# Nanobody variants against Sphingomonas CutA

The starting design is a 120-residue nanobody (VHH) modelled against the divalent-cation tolerance protein CutA from Sphingomonas sp. Leaf33. Every structure and outcome here is computed, and none has experimental support. Numbering is sequential along each chain and follows no antibody scheme.

Target: MATIALVHVTFADAAEAERIGSTMIAERLAACVAIHPPCRSIYRWAGKVERGQEVPATFKTAGMRAERLRAAILRLHSFELPVIETVIAEVDAAVERWVGEAIS

Starting design: EVQLAESGGGLVEPGGSLRLSCAASGRTISKYRMGWGRQAPGKQRELVATIHRLVGTYYVDSVKGRFTISRDNAKNTVYLQMNSLKPEDTAVYYCNALDTKGRRGGIESWGQGTQVTVSS

In silico complex, binder last:
């Protein structure tokens, strides 16, 4: 079993998700991005509970590329404090190779 | 609304240095995410360096180690120090400001641009 990195992040809206998502692919920082349907978010910020809509996205990249991907997303992200999560996932070797080729 | 005025562009030889300045007015930039974008001929504008209030500074790989973004909140000014310049750095450089009012982003502003040309 081989591994890749999944990088989870939410964006302010679909337009931001599309713009940043396509940029990460073009810069060869991720092999693909899945942009999910909008979700409701409820969070505490500056002492208040706020509500809004966010667009979740999942990038697939190599484990060794994940930190560069995270930094590039942060460079472009509109949130004051974006939460970006990295998870290592087991995949078939063919998937790992495809991911490696896409980011080379 | 924030107004942005860039200066410091020009013609420089490969290996040289330039320092870009972005004077902001209308608003105090201390709570803004500030940045520098560039647009080379025939290419889309790319944000190459940003300075955030909470999470630090970030650079695109092609300029990392060579460019440094900084700000002086007392002068309401953002700088881009560009060292070891290469011909591929030739572009119009734009100052960028994002009002990060609250957790989510707000209004984004761009300056008029300053030309940087790196050629022998």
């Amino acid at each position: 079993m081989a591994t890749i990195a999944l990088v989870h992040v939410t964006f302010a809206d679909a337009a931001e998700a599309e713009r940043i998502g396509s940029t990460m692919i073009a810069e060869r920082l991720a092999a693909c991005v899945a942009i999910h349907p909008p979700c409701r978010s409820i969070y505490r910020w500056a002492g208040k509970v706020e509500r809004g809509q966010e667009v979740p996205a999942t990038f697939k990249t190599a484990g060794m590329r994940a930190e560069r991907l995270r930094a590039a997303i942060l460079r472009l992200h509109s949130f004051e404090l974006p939460v970006i999560e990295t998870v290592i996932a087991e995949v078939d070797a063919a998937v790992e190779r495809w991911v490696g080729e896409a980011i080379s | 609304e924030v107004q942005l005025a860039e200066s410091g562009g020009g013609l420089v030889e490969p290996g040289g240095s330039l320092r870009l300045s972005c004077a902001a007015s209308g608003r105090t930039i201390s709570k803004y995410r500030m940045g520098w974008g560039r647009q080379a001929p025939g290419k889309q504008r790319e944000l190459v360096a940003t300075i955030h209030r909470l999470v630090g500074t970030y650079y695109v790989d092609s300029v990392k180690g060579r460019f440094t973004i900084s700000r002086d909140n007392a002068k309401n000014t953002v700088y881009l120090q560009m060292n070891s310049l290469k011909p591929e750095d030739t572009a119009v450089y734009y100052c960028n400001a994002l009002d990060t009012k609250g957790r989510r982003g707000g209004i984004e502003s761009w300056g008029q641009g300053t030309q940087v040309t790196v050629s022998s």

The nanobody sits over the end of a target helix and the loop after it. Binder L47, T50, Y58 and V60 gather around target R75, while binder D61 and R53 form salt bridges with target R68 and E80, respectively. In CDR3, R103 and R104 reach target F79 and pair with E54 on a neighbouring strand. Each variant is compared with the parent sequence, the best design up to that point.

## CDR1 and CDR2 at the helix end

R33K changes a CDR1 arginine that only grazes target R75, L76 and H77. The replacement is predicted to be deleterious. The variant has no reliable modelled pose, so its contacts cannot explain the result.

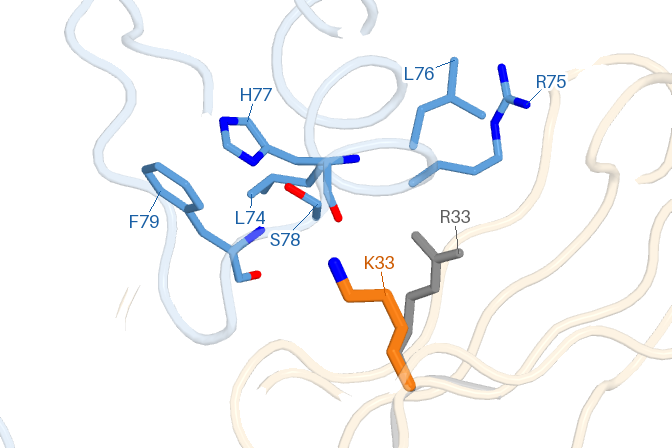
R33K laid onto the parent's pose near target R75, L76 and H77, with the old side chain gray, the new one orange and target residues blue. Here and below, any dashes link polar atoms that lie close in one sampled model; the text follows the consensus of the predictions, so the two can differ.

H52R replaces a CDR2 histidine that hydrogen-bonds to the backbone of target L74. The modelled interaction gets much stronger, and this variant becomes the parent sequence. R52 bonds to the backbone of target L74, H77 and F79 and rests against E80, while binder V55 gains contact with target L81. Arginine's long reach and positive, donor-rich tip probably suit the carbonyls exposed where the helix ends.

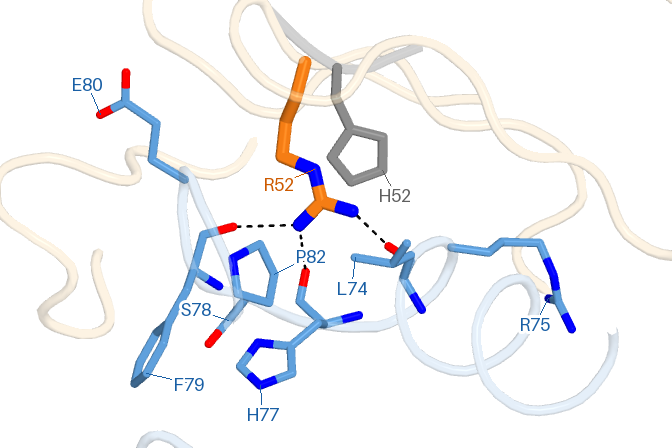
H52R beside target L74, H77, F79 and E80.

R33K returns in this new background, where R33 hydrogen-bonds to the backbone of target L76 and H77. This time it is predicted to be neutral, and R33 stays. Lysine bonds to the backbone of target R75 and H77. Binder R104 gains a backbone contact at target Q53, and T50 loses its bond to target R75. Tolerance for lysine seems to depend on the rest of the interface, perhaps on R52 holding the pose.

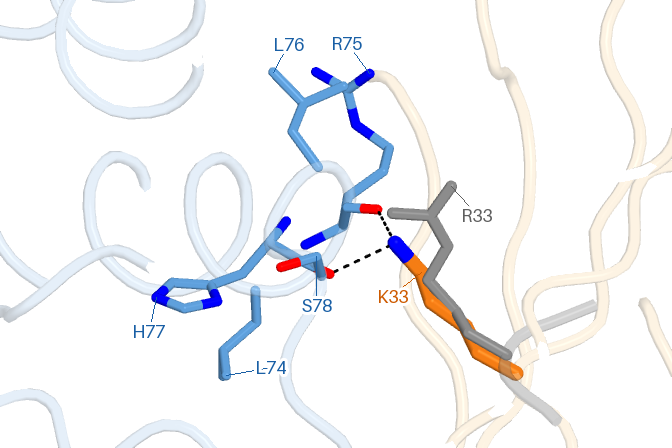
R33K beside target R75, L76 and H77.

R52G removes the side chain that bonds to target L74, H77 and F79. The variant scores far below the parent sequence. No dependable pose emerges, consistent with R52 serving as an anchor.

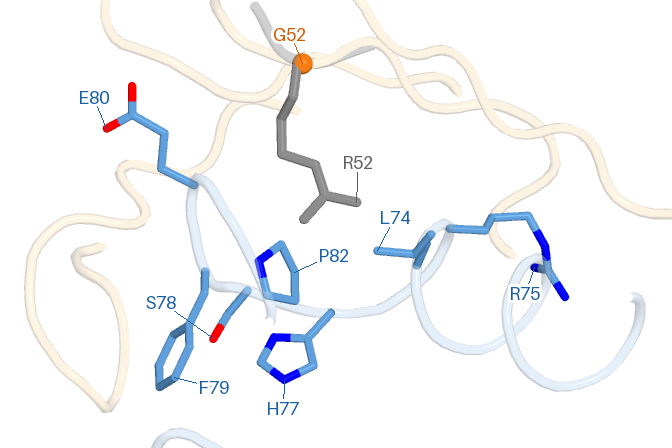
R52G laid onto the parent's pose near target L74, H77, F79 and E80.

L54H+Y59W alters a leucine lying against target E80 and L81 and a tyrosine that just brushes target R75. The pair is predicted to destabilize the complex and is dropped. H54 hydrogen-bonds to E80, but both it and binder V55 lose touch with L81, and W59 remains peripheral. Lost nonpolar contact may outweigh the new bond, though the replacements are not tested separately.

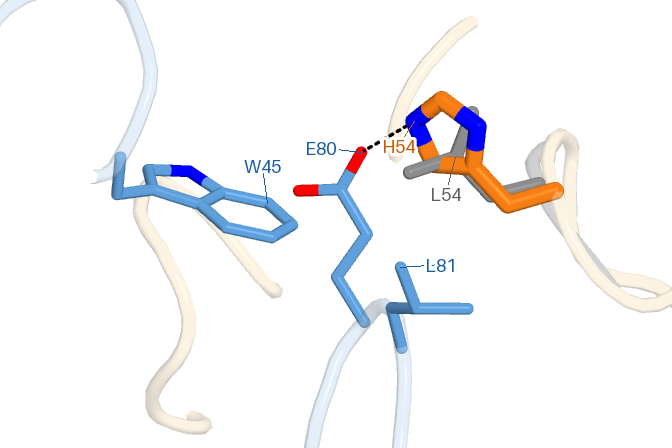
L54H beside target W45, E80 and L81.

## CDR2 and CDR3 on either side of the target loop

Y58N+G105S replaces a tyrosine spread across target A71, L74 and R75, along with a glycine that has no persistent contact in this parent. Together they are predicted to be beneficial, and both are carried forward. N58 keeps contact with R75, and S105 lightly meets target A12, D13 and S78. Binder V55 now reaches target L74 and G102 bonds with the E80 backbone, although binder T50 loses its bond to R75 and R103 leaves target W45. The loops may settle more favorably, but neither replacement can be credited alone.

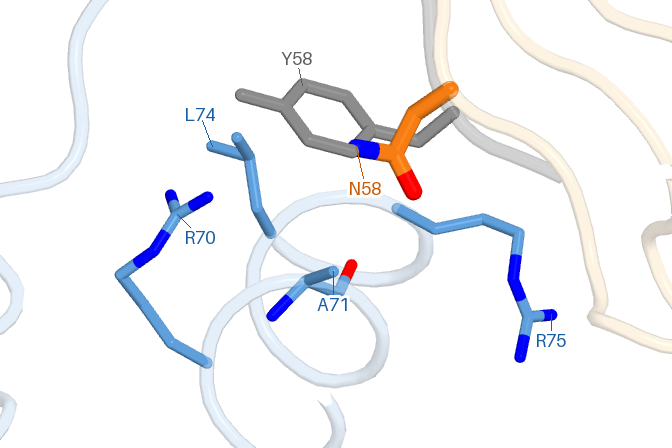
Y58N beside target A71, L74 and R75.

G102P changes the CDR3 glycine whose backbone hydrogen-bonds with target E80. The variant scores above the parent sequence and takes its place. P102 lies against target Y43 and W45, and binder K101 takes over the backbone bond with E80. Binder R103 also gains packing against target E54, and S105 bonds to target D13. Proline plausibly stiffens the loop while offering a nonpolar ring to the aromatic pair.

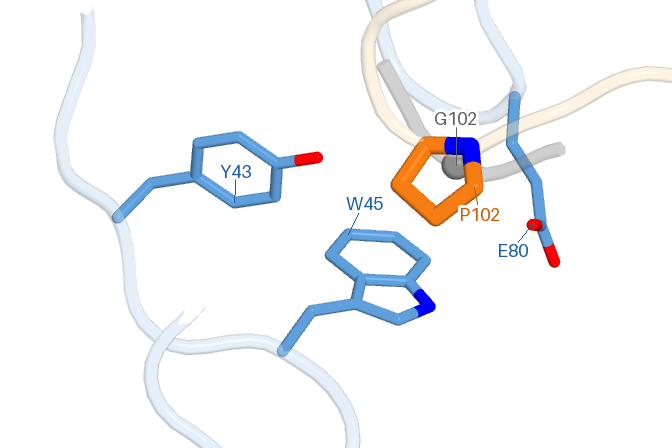
G102P beside target Y43, W45 and E80.

R52I+P102L replaces both the arginine bonded to target L74, H77 and F79 and the proline against Y43 and W45. The modelled interaction becomes much weaker. I52 retains only contact with E80, whereas L102 still meets both aromatics and adds a backbone bond with E80. Binder L54 loses target W45, and S105 loses D13. Given R52G, the missing arginine bonds are a likely cause, but leucine may contribute.

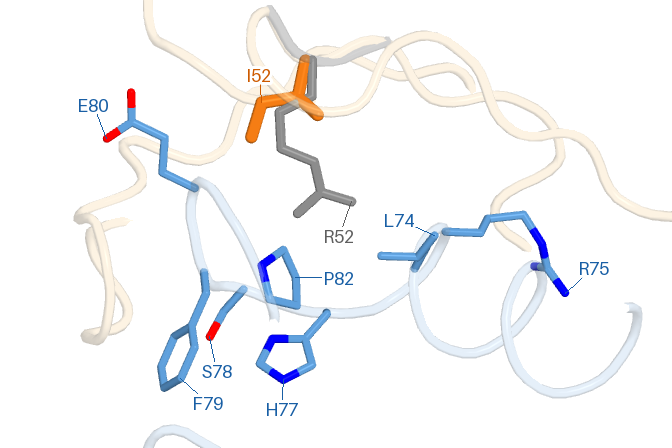
R52I beside target L74, H77, F79 and E80.

## The target strands and E80

R103Y replaces an arginine that hydrogen-bonds to target T10, forms a salt bridge with E54 and lies against Y43, E54 and F79. It is predicted to be strongly deleterious. Tyrosine preserves the packing but neither polar interaction, and the binder's P102 contact with Y43 and S105 bond to D13 also disappear. Filling this site appears insufficient without arginine's charged tip.

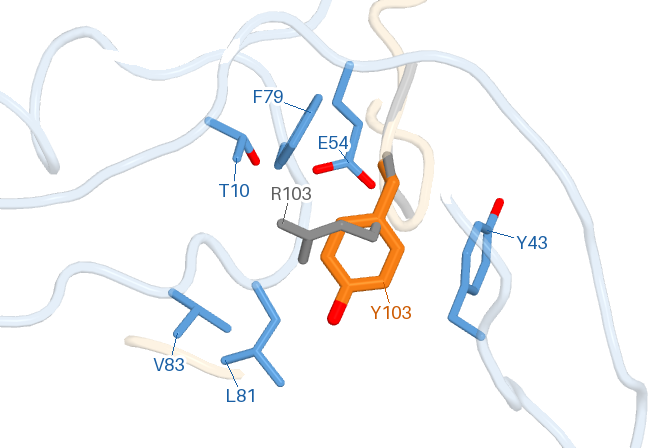
R103Y among target T10, Y43, E54 and F79.

R53K+Y59T changes the arginine paired with target E80 and the tyrosine at the fringe of target R75. The variant scores about level with the parent sequence, which is retained. K53 makes no lasting contact, and T59 stays marginal. Binder T50 regains its bond to R75, while R52 and P102 lose packing against E80 and Y43, respectively. The R53 salt bridge looks dispensable, unless other changes compensate for it.

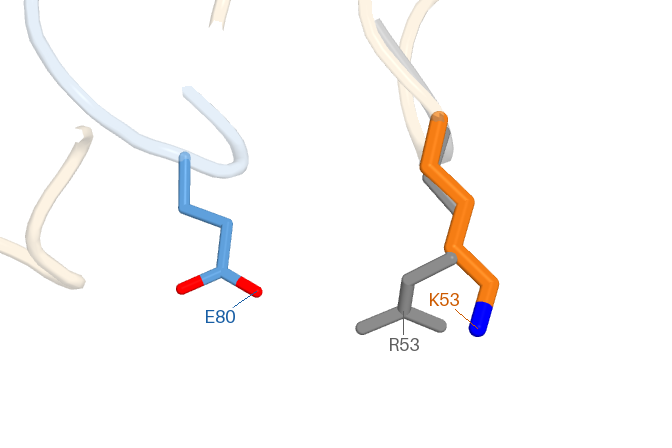
R53K near target E80.

R103H puts histidine in place of the arginine linking target T10, Y43, E54 and F79. This is predicted to destabilize the complex. H103 keeps the packing and hydrogen-bonds to E54, but the salt bridge and T10 bond are gone, as are binder R52's contact with E80 and S105's bond to D13. The remaining E54 bond may explain why the penalty is milder than with tyrosine.

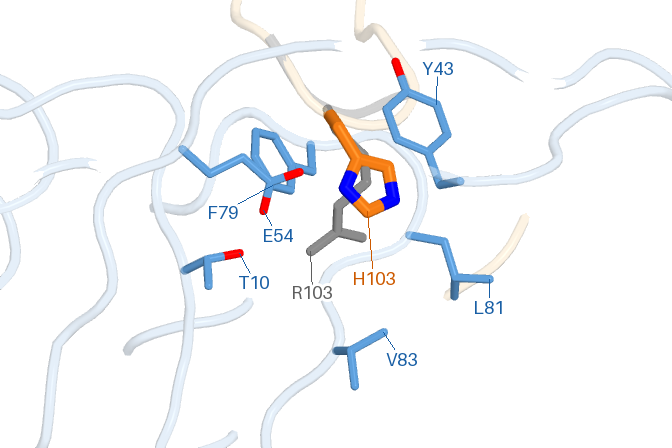
R103H among target T10, Y43, E54 and F79.

R103F offers a purely nonpolar ring where arginine engages target T10 and E54 beside the aromatics. The variant falls far below the parent sequence in score. F103 touches only Y43 and F79, and binder V55, P102 and S105 lose their respective contacts with L81, Y43 and D13. Across these replacements, the predicted penalty grows as polar contact with E54 is lost.

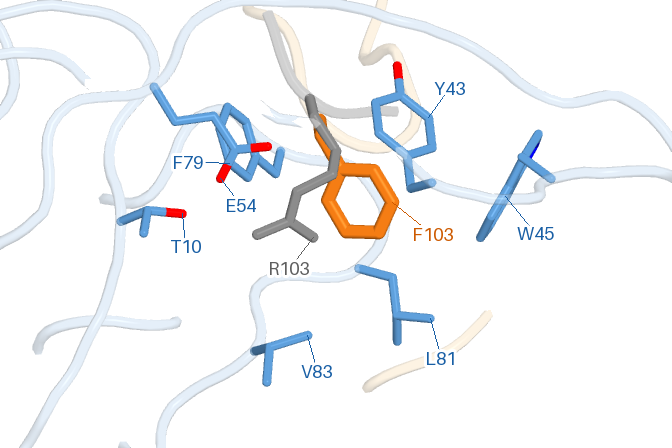
R103F among target T10, Y43, E54 and F79.

## The surface around F79, W45 and L81

Y59E+T100N changes the tyrosine skimming target R75 and a CDR3 threonine resting on target F79 and E80. The modelled interaction gets weaker. Both new residues keep much the same contacts, and E59 forms no salt bridge with R75. Elsewhere, binder V55 loses target L74 and L81, and P102 loses Y43. The effect may be indirect and cannot be assigned to either replacement.

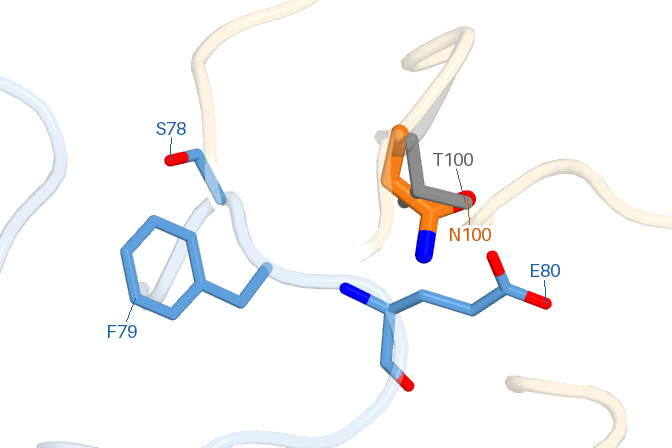
T100N beside target S78, F79 and E80.

T50V+T100F makes two threonines nonpolar, the first against target R75 and the second against F79 and E80. The combination is predicted to destabilize the complex substantially. V50 still meets R75, F100 extends to target S78, and binder R52 gains packing with L74. However, binder R33 loses its bond to L76, R52 its contact with E80, and V55 its contact with L81. The bulky ring may shift the pose, though the loss of either hydroxyl could also matter.

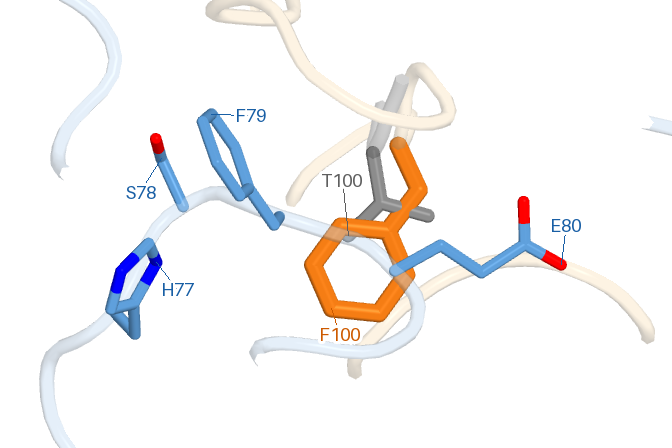
T100F beside target S78, F79 and E80.

P102V swaps the proline against target Y43 and W45 for another small nonpolar residue. The replacement is predicted to be deleterious. Valine touches the same aromatics and binder R52 gains contact with L74, but S105 loses its bond to D13. With packing at this position preserved, proline's advantage probably lies in shaping the backbone.

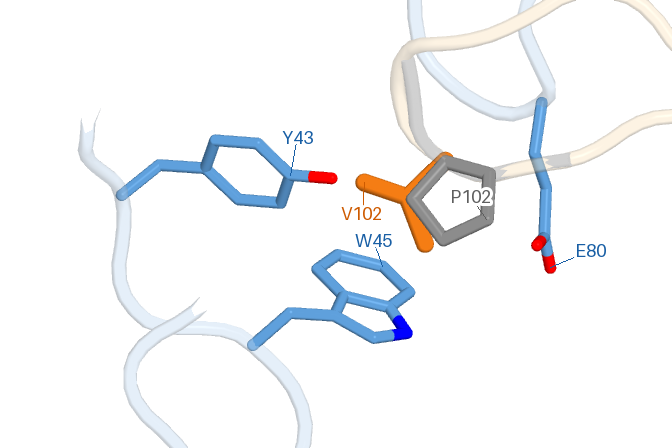
P102V beside target Y43, W45 and E80.

V55K introduces a charge where CDR2 rests on target L74 and L81. The modelled interaction weakens sharply. Lysine still reaches both leucines, but binder R52 loses packing with E80 and N58 with L74. A long, charged side chain probably fits this nonpolar patch poorly and disturbs its neighbours.

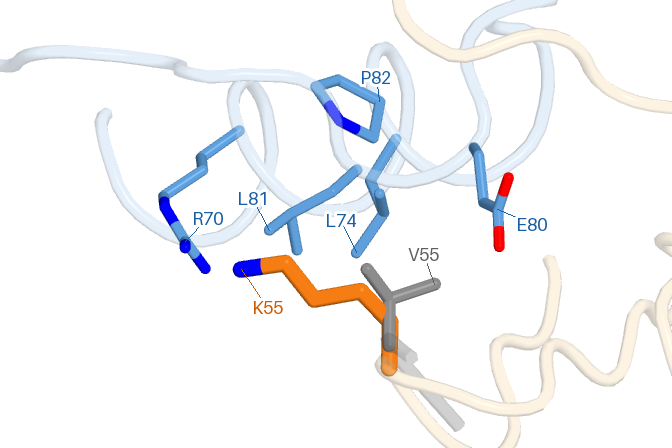
V55K beside target L74, E80 and L81.

## What the predictions favor

The best design overall is H52R+Y58N+G102P+G105S. It scores far above the starting design, and its interface is predicted with confidence.

Final design: EVQLAESGGGLVEPGGSLRLSCAASGRTISKYRMGWGRQAPGKQRELVATIRRLVGTNYVDSVKGRFTISRDNAKNTVYLQMNSLKPEDTAVYYCNALDTKPRRSGIESWGQGTQVTVSS

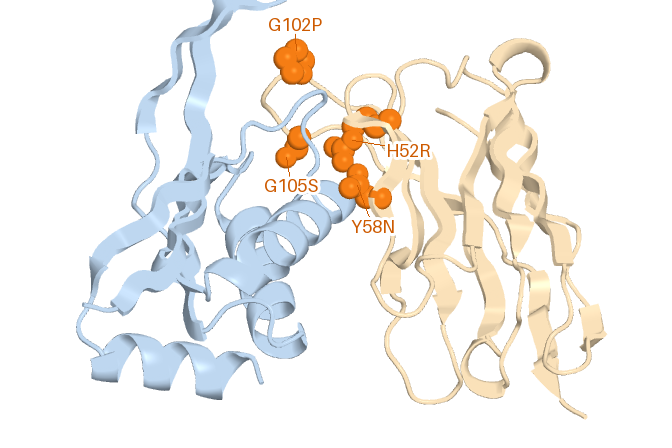
The whole final complex, with the target pale blue, the binder pale orange and side chains that differ from the start as orange spheres.

The predictions favor an interface carried by two binder arginines. R52 supplies hydrogen bonds to the target backbone at L74, H77 and F79, while R103 pairs with target E54 and bonds to T10 beside Y43 and F79. Around them, the models prefer proline at binder position 102 against target Y43 and W45, and a compact nonpolar residue at 55 against target L74 and L81. N58 and S105 are supported only as a pair.

Lysine at 33 is tolerated once R52 is present, and lysine at 53 is tolerated alongside Y59T, but neither brings a predicted gain. Keeping L54, T50 and T100 is the cautious choice, since their replacements score lower but appear only in combinations. The clearest things to avoid are shortening R52, exchanging R103 for an aromatic ring and placing lysine against the target's leucine patch.